Interviewer: The target is a glutaredoxin family protein from Actinomycetota. What are the starting sequences?
Target: MKVTIIGRPGCHLCEVAEGVIKDLILERDIEFEKLSILDDPKLAARYSEEIPVILIDGKVHDIFRVDEKRFLNAIGDGSTR
Starting antibody, heavy-chain and light-chain variable domains: VH: QVQLTESGPGLVAPSQSLSITCTVSGFSLSDYHIHWVRQPPGKGLEWLVVIKMSGRTFYNSALKSRLSISKDNSKSQVFLKMNSLQTDDTAMYYCARFGPKEYWGQGTTLTVSS VL: DIELTQSPATLSVTPGDSVSLSCRASQSVENVLHWYQQKSHESPRLLIKYASKLVSGIPSRFSGSGSGTDFTLSINSVETEDFGMYFCQQKFDYPYTFGGGTKLEIK

Co-folded model of the target and the binder:
């Protein structure tokens, strides 16, 4: 399983989302990736008005923020059921 | 090199309180969660509590009324307190760092006896 | 709480035998089931994570299978160093819980 955050440097919402996700996935065997719309014109074209975008296995899970309950359910973690 | 080391009083009388310390090295407590697990002599393992890197805590519900956990990131120490000790709290107490790589301390024995 | 039931409680075998240890969960833990070995006077040692992923440095004679509620640890051709206690653990939901253990002993 791979979790990707698409954002950019200086994005406060992106930093908050990253912190939440890292805390939630830290002990799980989950790949983490952070991408910037500044580094890839295709990402900018697709996501620039929706950052942070959270992808799980390449599929959009959420935008702007992380809902902890929804995220844990999506990664198969029962700790907030 | 990642290490965890438990230290505690060894012997405590019933109804008293336990305080045991996990001292860590090779990593920061602001970056990892720490778990406590105990094992009564000749018996299985019982998970007690986690303190997350954020400071959030989750307790074993059966023991929650008697347990508290805290940490001091600057001292690289995690503190486990248990109140109202009984003889069946006699066990080896471990701290552990779970995750993709997993590290356990050597454990510290607590005996609760008159 | 999620209860893990391990069976049998004791397995008596000769080195070279192949064995399977069972762990059954009271509700689905998906694949978030781990196996530990514990020898006398030692801390637990992680063998298998996520039901079937062999931990780096663990001999390939160890393997794991299952998902949901039924899980198996297999040891192909038991060696003398393999005798000891084996525990399953779920990390799907708090509180994390362990099975009661299976003792693997020499016959």
């Amino acid at each position: 399983m791979k979790v990707t955050i698409i954002g950019r440097p200086g994005c406060h919402l992106c930093e908050v989302a990253e912190g939440v996700i890292k805390d939630l996935i830290l002990e799980r065997d989950i790949e983490f990736e952070k991408l910037s719309i500044l580094d890839d014109p295709k990402l900018a074209a697709r996501y620039s008005e929706e950052i942070p975008v959270i992808l799980i296995d390449g599929k959009v899970h959420d935008i702007f923020r992380v809902d902890e309950k929804r995220f844990l359910n999506a990664i198969g973690d029962g700790s907030t059921r | 090199q990642v290490q965890l080391t438990e230290s505690g009083p060894g012997l405590v009388a019933p109804s008293q309180s336990l305080s045991i310390t996990c001292t860590v090295s090779g990593f920061s407590l602001s970056d990892y969660h720490i778990h406590w697990v105990r094992q009564p002599p000749g018996k299985g393992l019982e998970w007690l509590v986690v303190i997350k890197m954020s400071g959030r805590t989750f307790y074993n519900s059966a023991l929650k009324s008697r347990l508290s956990i805290s940490k001091d990131n600057s001292k690289s120490q995690v503190f486990l307190k248990m109140n109202s000790l009984q003889t069946d709290d006699t066990a080896m107490y471990y701290c552990a760092r779970f995750g993709p790589k997993e590290y356990w301390g050597q454990g510290t024995t607590l005996t609760v006896s008159s | 709480d999620i209860e893990l039931t391990q069976s049998p409680a004791t397995l008596s075998v000769t080195p070279g035998d192949s064995v399977s240890l069972s762990c059954r969960a009271s509700q689905s833990v998906e694949n978030v089931l781990h196996w530990y070995q514990q020898k006398s006077h030692e801390s637990p040692r992680l063998l298998i994570k996520y039901a079937s992923k062999l931990v780096s440095g663990i001999p390939s004679r160890f393997s794991g299978s299952g998902s949901g509620t039924d899980f198996t640890l297999s040891i192909n051709s038991v060696e003398t160093e393999d005798f000891g206690m084996y525990f399953c653990q779920q990390k799907f939901d708090y509180p994390y819980t362990f099975g009661g253990g299976t003792k693997l002993e020499i016959k």

Designer: Residues are numbered sequentially along each chain as shown. The structures and binding outcomes discussed here all come from a structure-predicting model; none is a laboratory measurement.

Interviewer: The first design pairs two replacements, heavy-chain Asp31 to Thr and light-chain Tyr50 to Pro. How does it fare?

Designer: It ranks far worse than the baseline, the starting antibody, which stays in place. In the baseline, light-chain Tyr50 lies against target Arg28 and Asp29 and hydrogen-bonds to the backbone of Asp29. Heavy-chain Asp31 makes only slight contact with target Leu26. With both changed, the model no longer places the antibody with confidence. Proline has neither tyrosine's aromatic ring nor its hydroxyl, which may matter here, but the pair doesn't show which replacement does the harm.

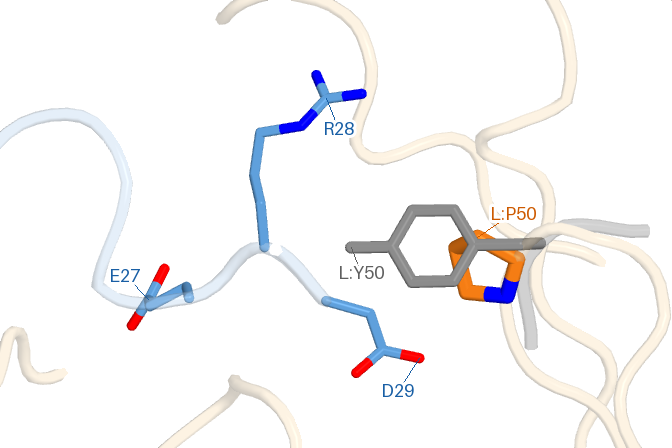
Light-chain Tyr50 to Pro, laid onto the earlier design's pose, with the old side chain in gray, the new one in orange and target Glu27, Arg28 and Asp29 in blue. Dashes in these pictures mark polar contacts in a single prediction; a bond that most other predictions lack is treated as absent in the text.

Interviewer: Next is a single replacement, heavy-chain Lys52 to Arg. What does it do?

Designer: It is predicted to improve binding, so Arg52 is carried forward into a new baseline. Lys52 forms a salt bridge with target Asp23. Arg52 keeps that salt bridge and also packs against the same residue. Nearby, the backbone of heavy-chain Ser54 gains a hydrogen bond to Asp23, and light-chain Tyr50 gains one to the backbone of target Glu27. Arginine's larger charged group probably suits an acidic partner like Asp23.

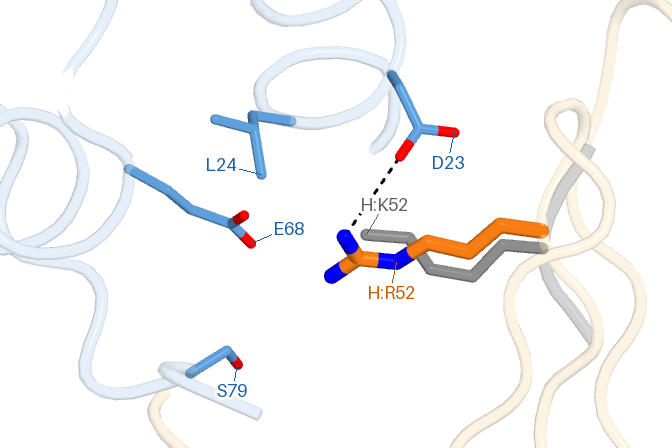
Heavy-chain Lys52 to Arg, with target Asp23, Leu24, Glu68 and Ser79.

Interviewer: The third design returns to light-chain Tyr50, now changed to Ile, together with light-chain Pro95 to Thr. Does it hold up?

Designer: No, the modelled interface deteriorates sharply, and the baseline stands. Tyr50 gives up its hydrogen bonds to the backbones of target Glu27 and Asp29 and its packing on Arg28 and Asp29. Ile50 merely grazes target Asp77. The whole pose shifts, and light-chain Phe92 loses its contacts with Asp77 and Gly78. Arg52 picks up a salt bridge with target Glu68, but that doesn't rescue the ranking. Position 95 has no steady target contact before or after. Isoleucine can't replace tyrosine's hydroxyl, a likely part of the problem, though the replacements came together.

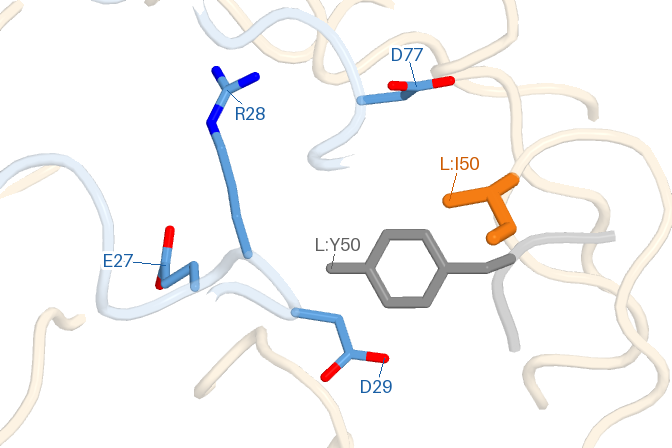
Light-chain Tyr50 to Ile, with target Glu27, Arg28, Asp29 and Asp77.

Interviewer: Now two light-chain replacements, Glu30 to His and Phe92 to Asn. What happens?

Designer: This design ranks worse, and neither replacement is kept. Phe92 packs along target Gly76, Asp77 and Gly78 and shares a backbone-to-backbone hydrogen bond with Gly78. Asn92 loses all of that and has only a slight contact with Arg28. Glu30 packs on Gly76, whereas His30 just brushes Asp77. Hydrogen bonds from heavy-chain Ser54 and light-chain Asp93 disappear too. Asparagine is smaller and polar, so it probably can't fill phenylalanine's place, but the share due to each replacement is unresolved.

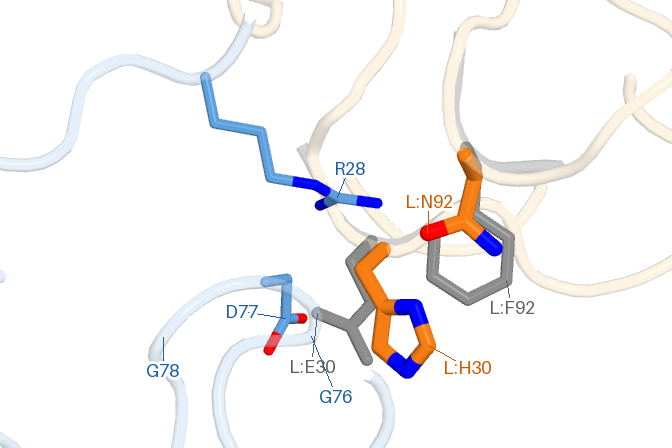
Light-chain Phe92 to Asn and Glu30 to His, with target Arg28, Gly76, Asp77 and Gly78.

Interviewer: Heavy-chain Met53 to Tyr puts an aromatic ring beside target Asp23. Is that an advantage?

Designer: Not according to the model, which ranks it far worse, so Met53 remains. The local contacts look richer. Met53 packs on Asp23 alone, while Tyr53 packs on target Lys22 and Asp23 and hydrogen-bonds to the backbone of Gly19. Heavy-chain Arg56 also gains a salt bridge with Asp23. The costs fall elsewhere: the Ser54 backbone loses its bond to Asp23, Tyr50 loses the one to Glu27, and Phe92 no longer packs on Gly76. The bulkier ring may disturb a well-fitted neighbourhood.

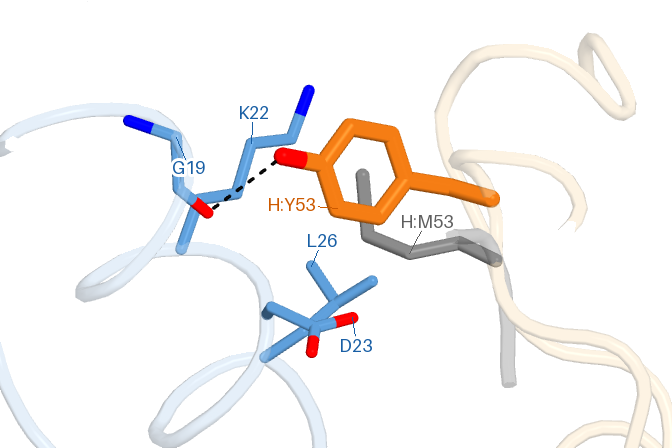
Heavy-chain Met53 to Tyr, with target Gly19, Lys22, Asp23 and Leu26.

Interviewer: Light-chain Val32 to Asn swaps a greasy side chain for a polar one. Does the interface notice?

Designer: Hardly; the design ranks about level with the baseline, which is unchanged. Valine and asparagine each make the same slight contact with target Arg28. With so little contact at stake, the change in polarity seems to count for little.

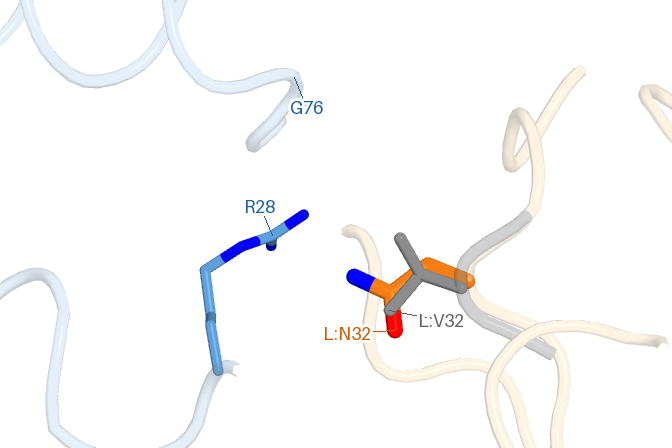
Light-chain Val32 to Asn, with target Arg28 and Gly76.

Interviewer: And heavy-chain Thr57 to Ile?

Designer: Again there is no real change in the ranking, and Thr57 stays. Neither side chain has a steady contact with the target. Phe92 does lose its packing on Gly76, with no visible penalty. The replacement is probably too remote from the target to matter much.

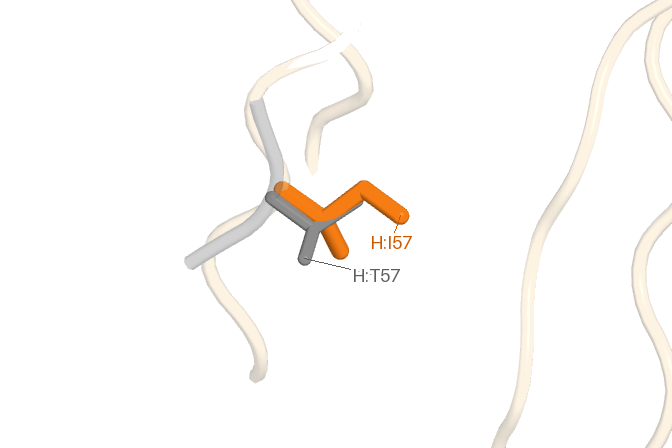
Heavy-chain Thr57 to Ile, with no target residue close enough to be drawn.

Interviewer: Light-chain Pro95 appears again, this time alone, as Pro95 to Trp. What does the model say?

Designer: It is predicted to impair binding, and the baseline holds. Neither residue touches the target steadily, yet the pose shifts. Arg52 gains a salt bridge with target Glu68, and the backbone of light-chain Lys91 gains a hydrogen bond to Arg28. Against that, Ser54 and Tyr50 lose hydrogen bonds to Asp23 and Glu27, Phe92 loses its packing on Asp77, and light-chain Glu30 ends up near Asp77, like charge facing like. Tryptophan's bulk may push the loop out of place, an indirect effect.

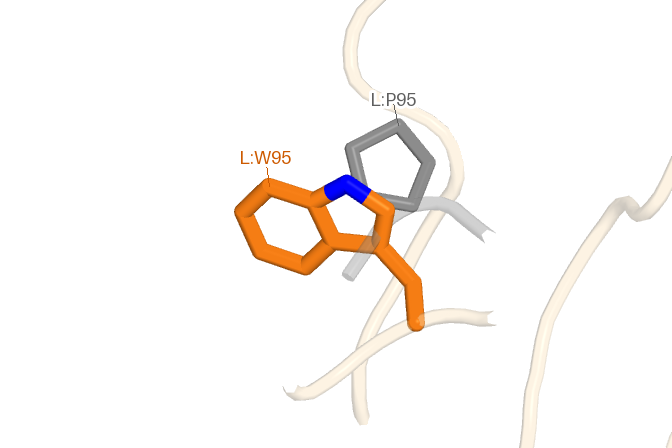
Light-chain Pro95 to Trp, with the old binder laid onto the new pose and no target residue close enough to be drawn.

Interviewer: Heavy-chain Arg52 to Gly strips the side chain from a position already changed once. What is the result?

Designer: The modelled interface deteriorates badly, and Arg52 is retained. Arg52 packs on target Asp23 and forms a salt bridge with it. Glycine can do neither, and the model finds no pose it trusts. Losing the positive charge opposite an acidic residue is the likeliest reason.

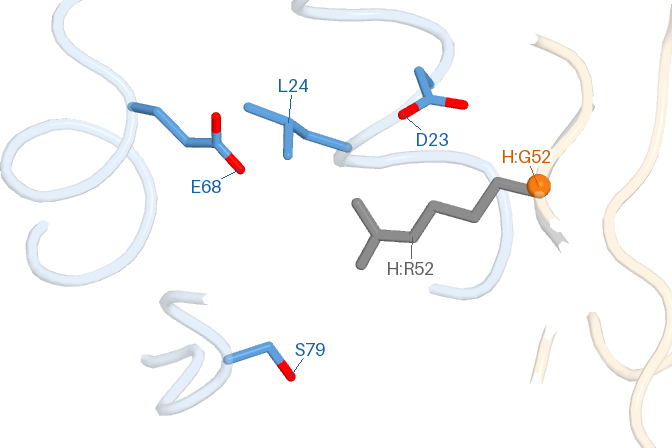
Heavy-chain Arg52 to Gly, laid onto the earlier design's pose, with target Asp23, Leu24, Glu68 and Ser79.

Interviewer: The next design combines heavy-chain Asp31 to Tyr with light-chain Phe92 to Trp. Can a larger aromatic stand in for phenylalanine?

Designer: This design gives no encouragement: it ranks far worse, and the baseline is untouched. Phe92 packs on target Gly76, Asp77 and Gly78, while Asp31 has only slight contact with Leu26. Once both are replaced, the predicted pose is unreliable, so there are no new contacts to interpret. Tryptophan may be too large for the spot, but Tyr31 could equally be at fault.

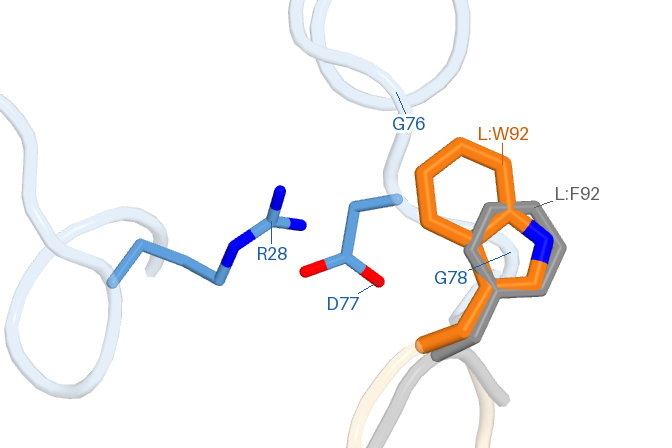
Light-chain Phe92 to Trp, laid onto the earlier design's pose, with target Arg28, Gly76, Asp77 and Gly78.

Interviewer: What about two heavy-chain neighbours together, Asp31 to His and His33 to Tyr?

Designer: That is predicted to diminish binding greatly, and neither is adopted. His33 sits centrally, hydrogen-bonding to the backbone of target Asp23 and packing on Asp23, Leu26 and Glu27. The altered pair yields no dependable pose. Tyrosine's greater size may not fit where His33 sits, but the pair leaves that unproven.

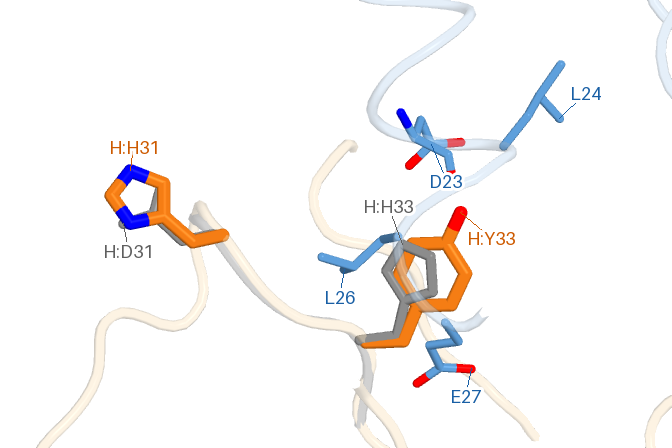
Heavy-chain His33 to Tyr and Asp31 to His, laid onto the earlier design's pose, with target Asp23, Leu24, Leu26 and Glu27.

Interviewer: Light-chain Asp93 to Glu keeps the charge and lengthens the side chain. Does that matter?

Designer: Yes, the design ranks better, and Glu93 joins Arg52 in the baseline. Asp93 packs on target Gly78 and hydrogen-bonds to the backbone of Ser79. Glu93 keeps the packing but trades that hydrogen bond for a salt bridge with target Arg81. Light-chain Val32 also comes to pack on Arg28. The extra length probably lets the acid reach a basic partner.

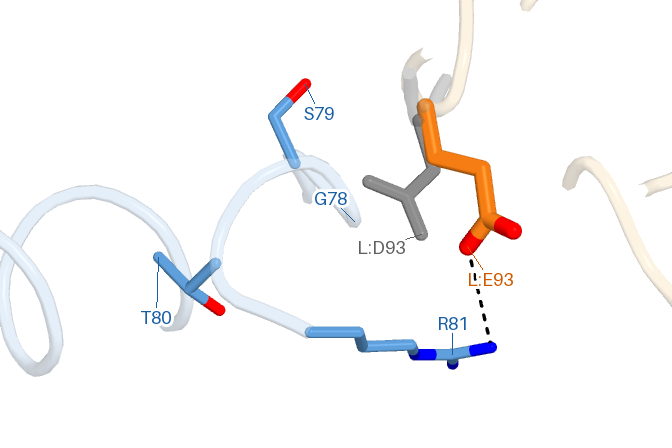
Light-chain Asp93 to Glu, with target Gly78, Ser79, Thr80 and Arg81.

Interviewer: Two light-chain replacements bring in positive charge, Glu30 to Lys and Tyr96 to Arg. How do they rank?

Designer: Together they are predicted to boost binding, and both are carried forward. Tyr96 barely meets target Glu27, whereas Arg96 forms a salt bridge with it. Position 30 touches Gly76 only lightly either way. On the heavy chain, Arg52 adds a hydrogen bond to the backbone of Asp23, and Met53 now packs on Lys22 as well. Val32 loses its packing on Arg28. Opposite charges at Arg96 and Glu27 offer a plausible reason, but the two replacements aren't separated.

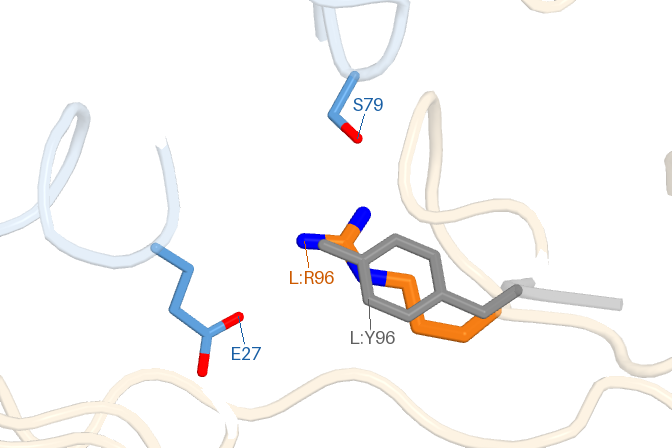
Light-chain Tyr96 to Arg, with target Glu27 and Ser79.

Interviewer: Heavy-chain Asp31 has changed only alongside others so far. What does Asp31 to Glu do alone?

Designer: Very little: it ranks about the same, and Asp31 stays. Both side chains make the same faint contact with target Leu26. Both are also acidic, so the chemistry hardly changes.

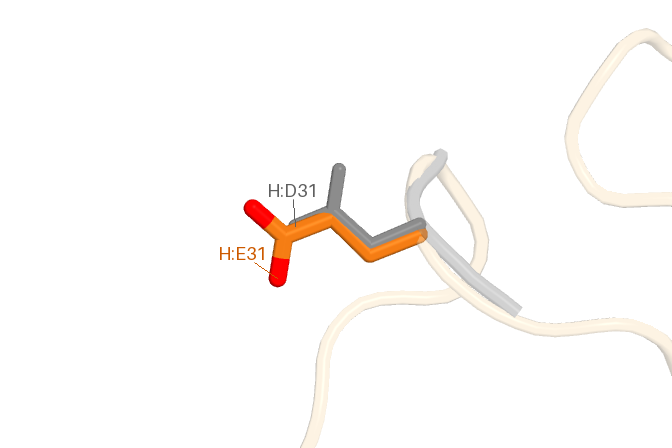
Heavy-chain Asp31 to Glu, with no target residue close enough to be drawn.

Interviewer: Heavy-chain Met53 to Trp tries the largest side chain at that position. Is it predicted to help?

Designer: No, it ranks far worse, and Met53 is kept. Trp53 packs on target Gly19, Lys22 and Asp23 and hydrogen-bonds to Asp23. Ser30, Asp31 and Arg56 on the heavy chain gain polar contacts too. However, His33 loses its packing on Asp23, and both Arg52 and Ser54 lose hydrogen bonds to that residue. As with tyrosine, the bulk may upset neighbours that already fit well, and a longer contact list doesn't mean a better ranking.

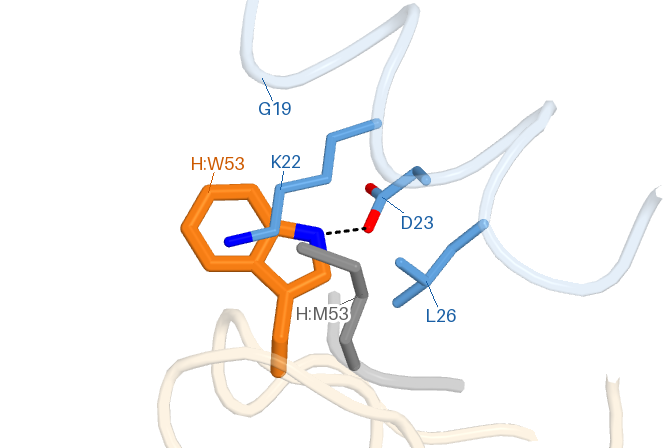
Heavy-chain Met53 to Trp, with target Gly19, Lys22, Asp23 and Leu26.

Interviewer: Now heavy-chain His33 to Arg with heavy-chain Phe98 to Tyr. Does more charge near Asp23 pay off?

Designer: The modelled interface is much poorer, so both replacements are dropped. Arg33 keeps the hydrogen bond to the Asp23 backbone and adds a salt bridge with that residue, but it no longer packs on Leu26. Tyr98 packs on Glu27, which Phe98 barely reaches. Meanwhile Arg52 and Ser54 lose hydrogen bonds at Asp23, and Met53 lets go of Lys22. Perhaps Arg33 competes with Arg52 for the same acid; the pairing prevents a firmer reading.

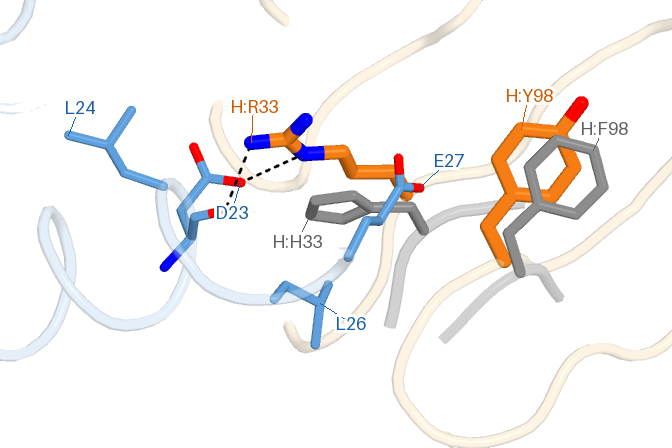
Heavy-chain His33 to Arg and Phe98 to Tyr, with target Asp23, Leu24, Leu26 and Glu27.

Interviewer: Light-chain Phe92 to Ile comes alone. What does that isolate?

Designer: It isolates the value of the aromatic ring, because the design ranks far worse and Phe92 stays. Ile92 preserves the backbone-to-backbone hydrogen bond with target Gly78 but loses the packing on Asp77 and Gly78. The Ser79 hydrogen bond made by the backbone of light-chain Tyr94 also goes. Isoleucine is greasy but not aromatic, so hydrophobicity alone seems insufficient here.

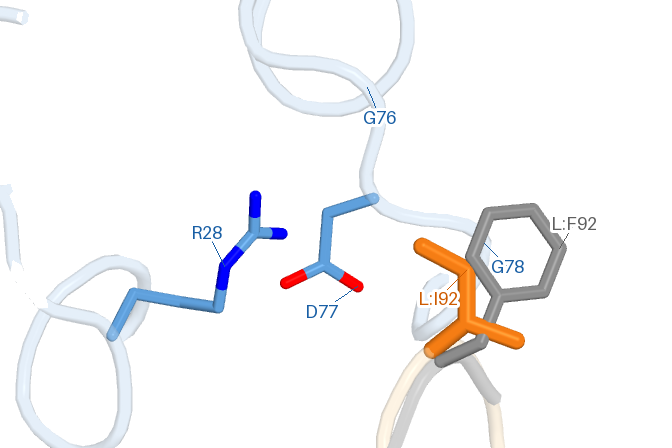
Light-chain Phe92 to Ile, with target Arg28, Gly76, Asp77 and Gly78.

Interviewer: And heavy-chain Phe98 to Asp with light-chain Phe92 to Ser?

Designer: That pair ranks far worse as well, leaving the baseline as it was. Asp98 places a negative charge near target Glu27, and heavy-chain His33 and His35 lose their contacts with that residue. Ser92 only skims Asp77, without phenylalanine's packing or its backbone bond. Charge repulsion and the lost ring are both plausible causes, and they can't be told apart.

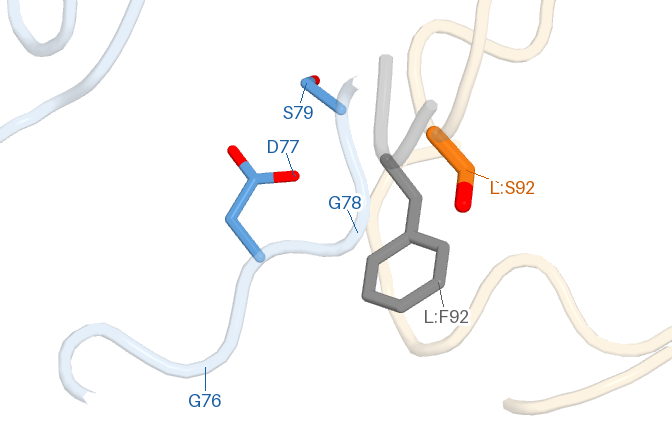
Light-chain Phe92 to Ser, with target Gly76, Asp77, Gly78 and Ser79.

Interviewer: Which design ends up on top?

Designer: The one carrying heavy-chain Arg52 with light-chain Lys30, Glu93 and Arg96. It ranks far better than the starting antibody, with a confidently predicted interface.
Final antibody, heavy-chain and light-chain variable domains: VH: QVQLTESGPGLVAPSQSLSITCTVSGFSLSDYHIHWVRQPPGKGLEWLVVIRMSGRTFYNSALKSRLSISKDNSKSQVFLKMNSLQTDDTAMYYCARFGPKEYWGQGTTLTVSS VL: DIELTQSPATLSVTPGDSVSLSCRASQSVKNVLHWYQQKSHESPRLLIKYASKLVSGIPSRFSGSGSGTDFTLSINSVETEDFGMYFCQQKFEYPRTFGGGTKLEIK

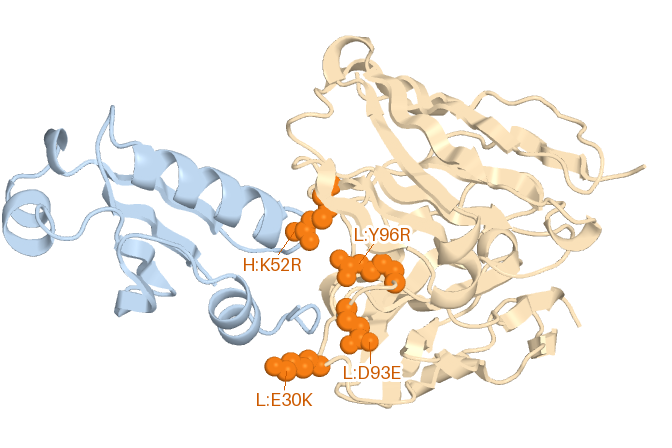
The whole final complex, with the target in pale blue, the binder in pale orange and the side chains that differ from the start as orange spheres.

Interviewer: So what does this target want from a binder?

Designer: The predictions favor positive charge against its acidic patch. Heavy-chain position 52 is the clearest case: arginine beats lysine opposite Asp23, and glycine fails. Light-chain Arg96 appears to do similar work at Glu27, though it arrived with Lys30. At light-chain 93, a glutamate that can reach Arg81 is preferred to aspartate.

Light-chain position 92 wants phenylalanine. Isoleucine alone fails there, and the asparagine, tryptophan and serine designs, each with a partner replacement, fall short too. Light-chain Tyr50 and heavy-chain His33 look worth keeping for their hydrogen bonds and packing, but they were only changed in pairs, so that advice is less certain.

Avoid large aromatics at heavy-chain 53, where methionine outranks both tyrosine and tryptophan, and avoid tryptophan at light-chain 95. An acid at heavy-chain 98, near Glu27, also looks risky, though unproven. Light-chain 32 and heavy-chain 57 tolerated the single replacements tried, as did heavy-chain 31 with glutamate, so they promise little gain. Above all, judge a replacement by what its neighbours lose as well as by what it gains.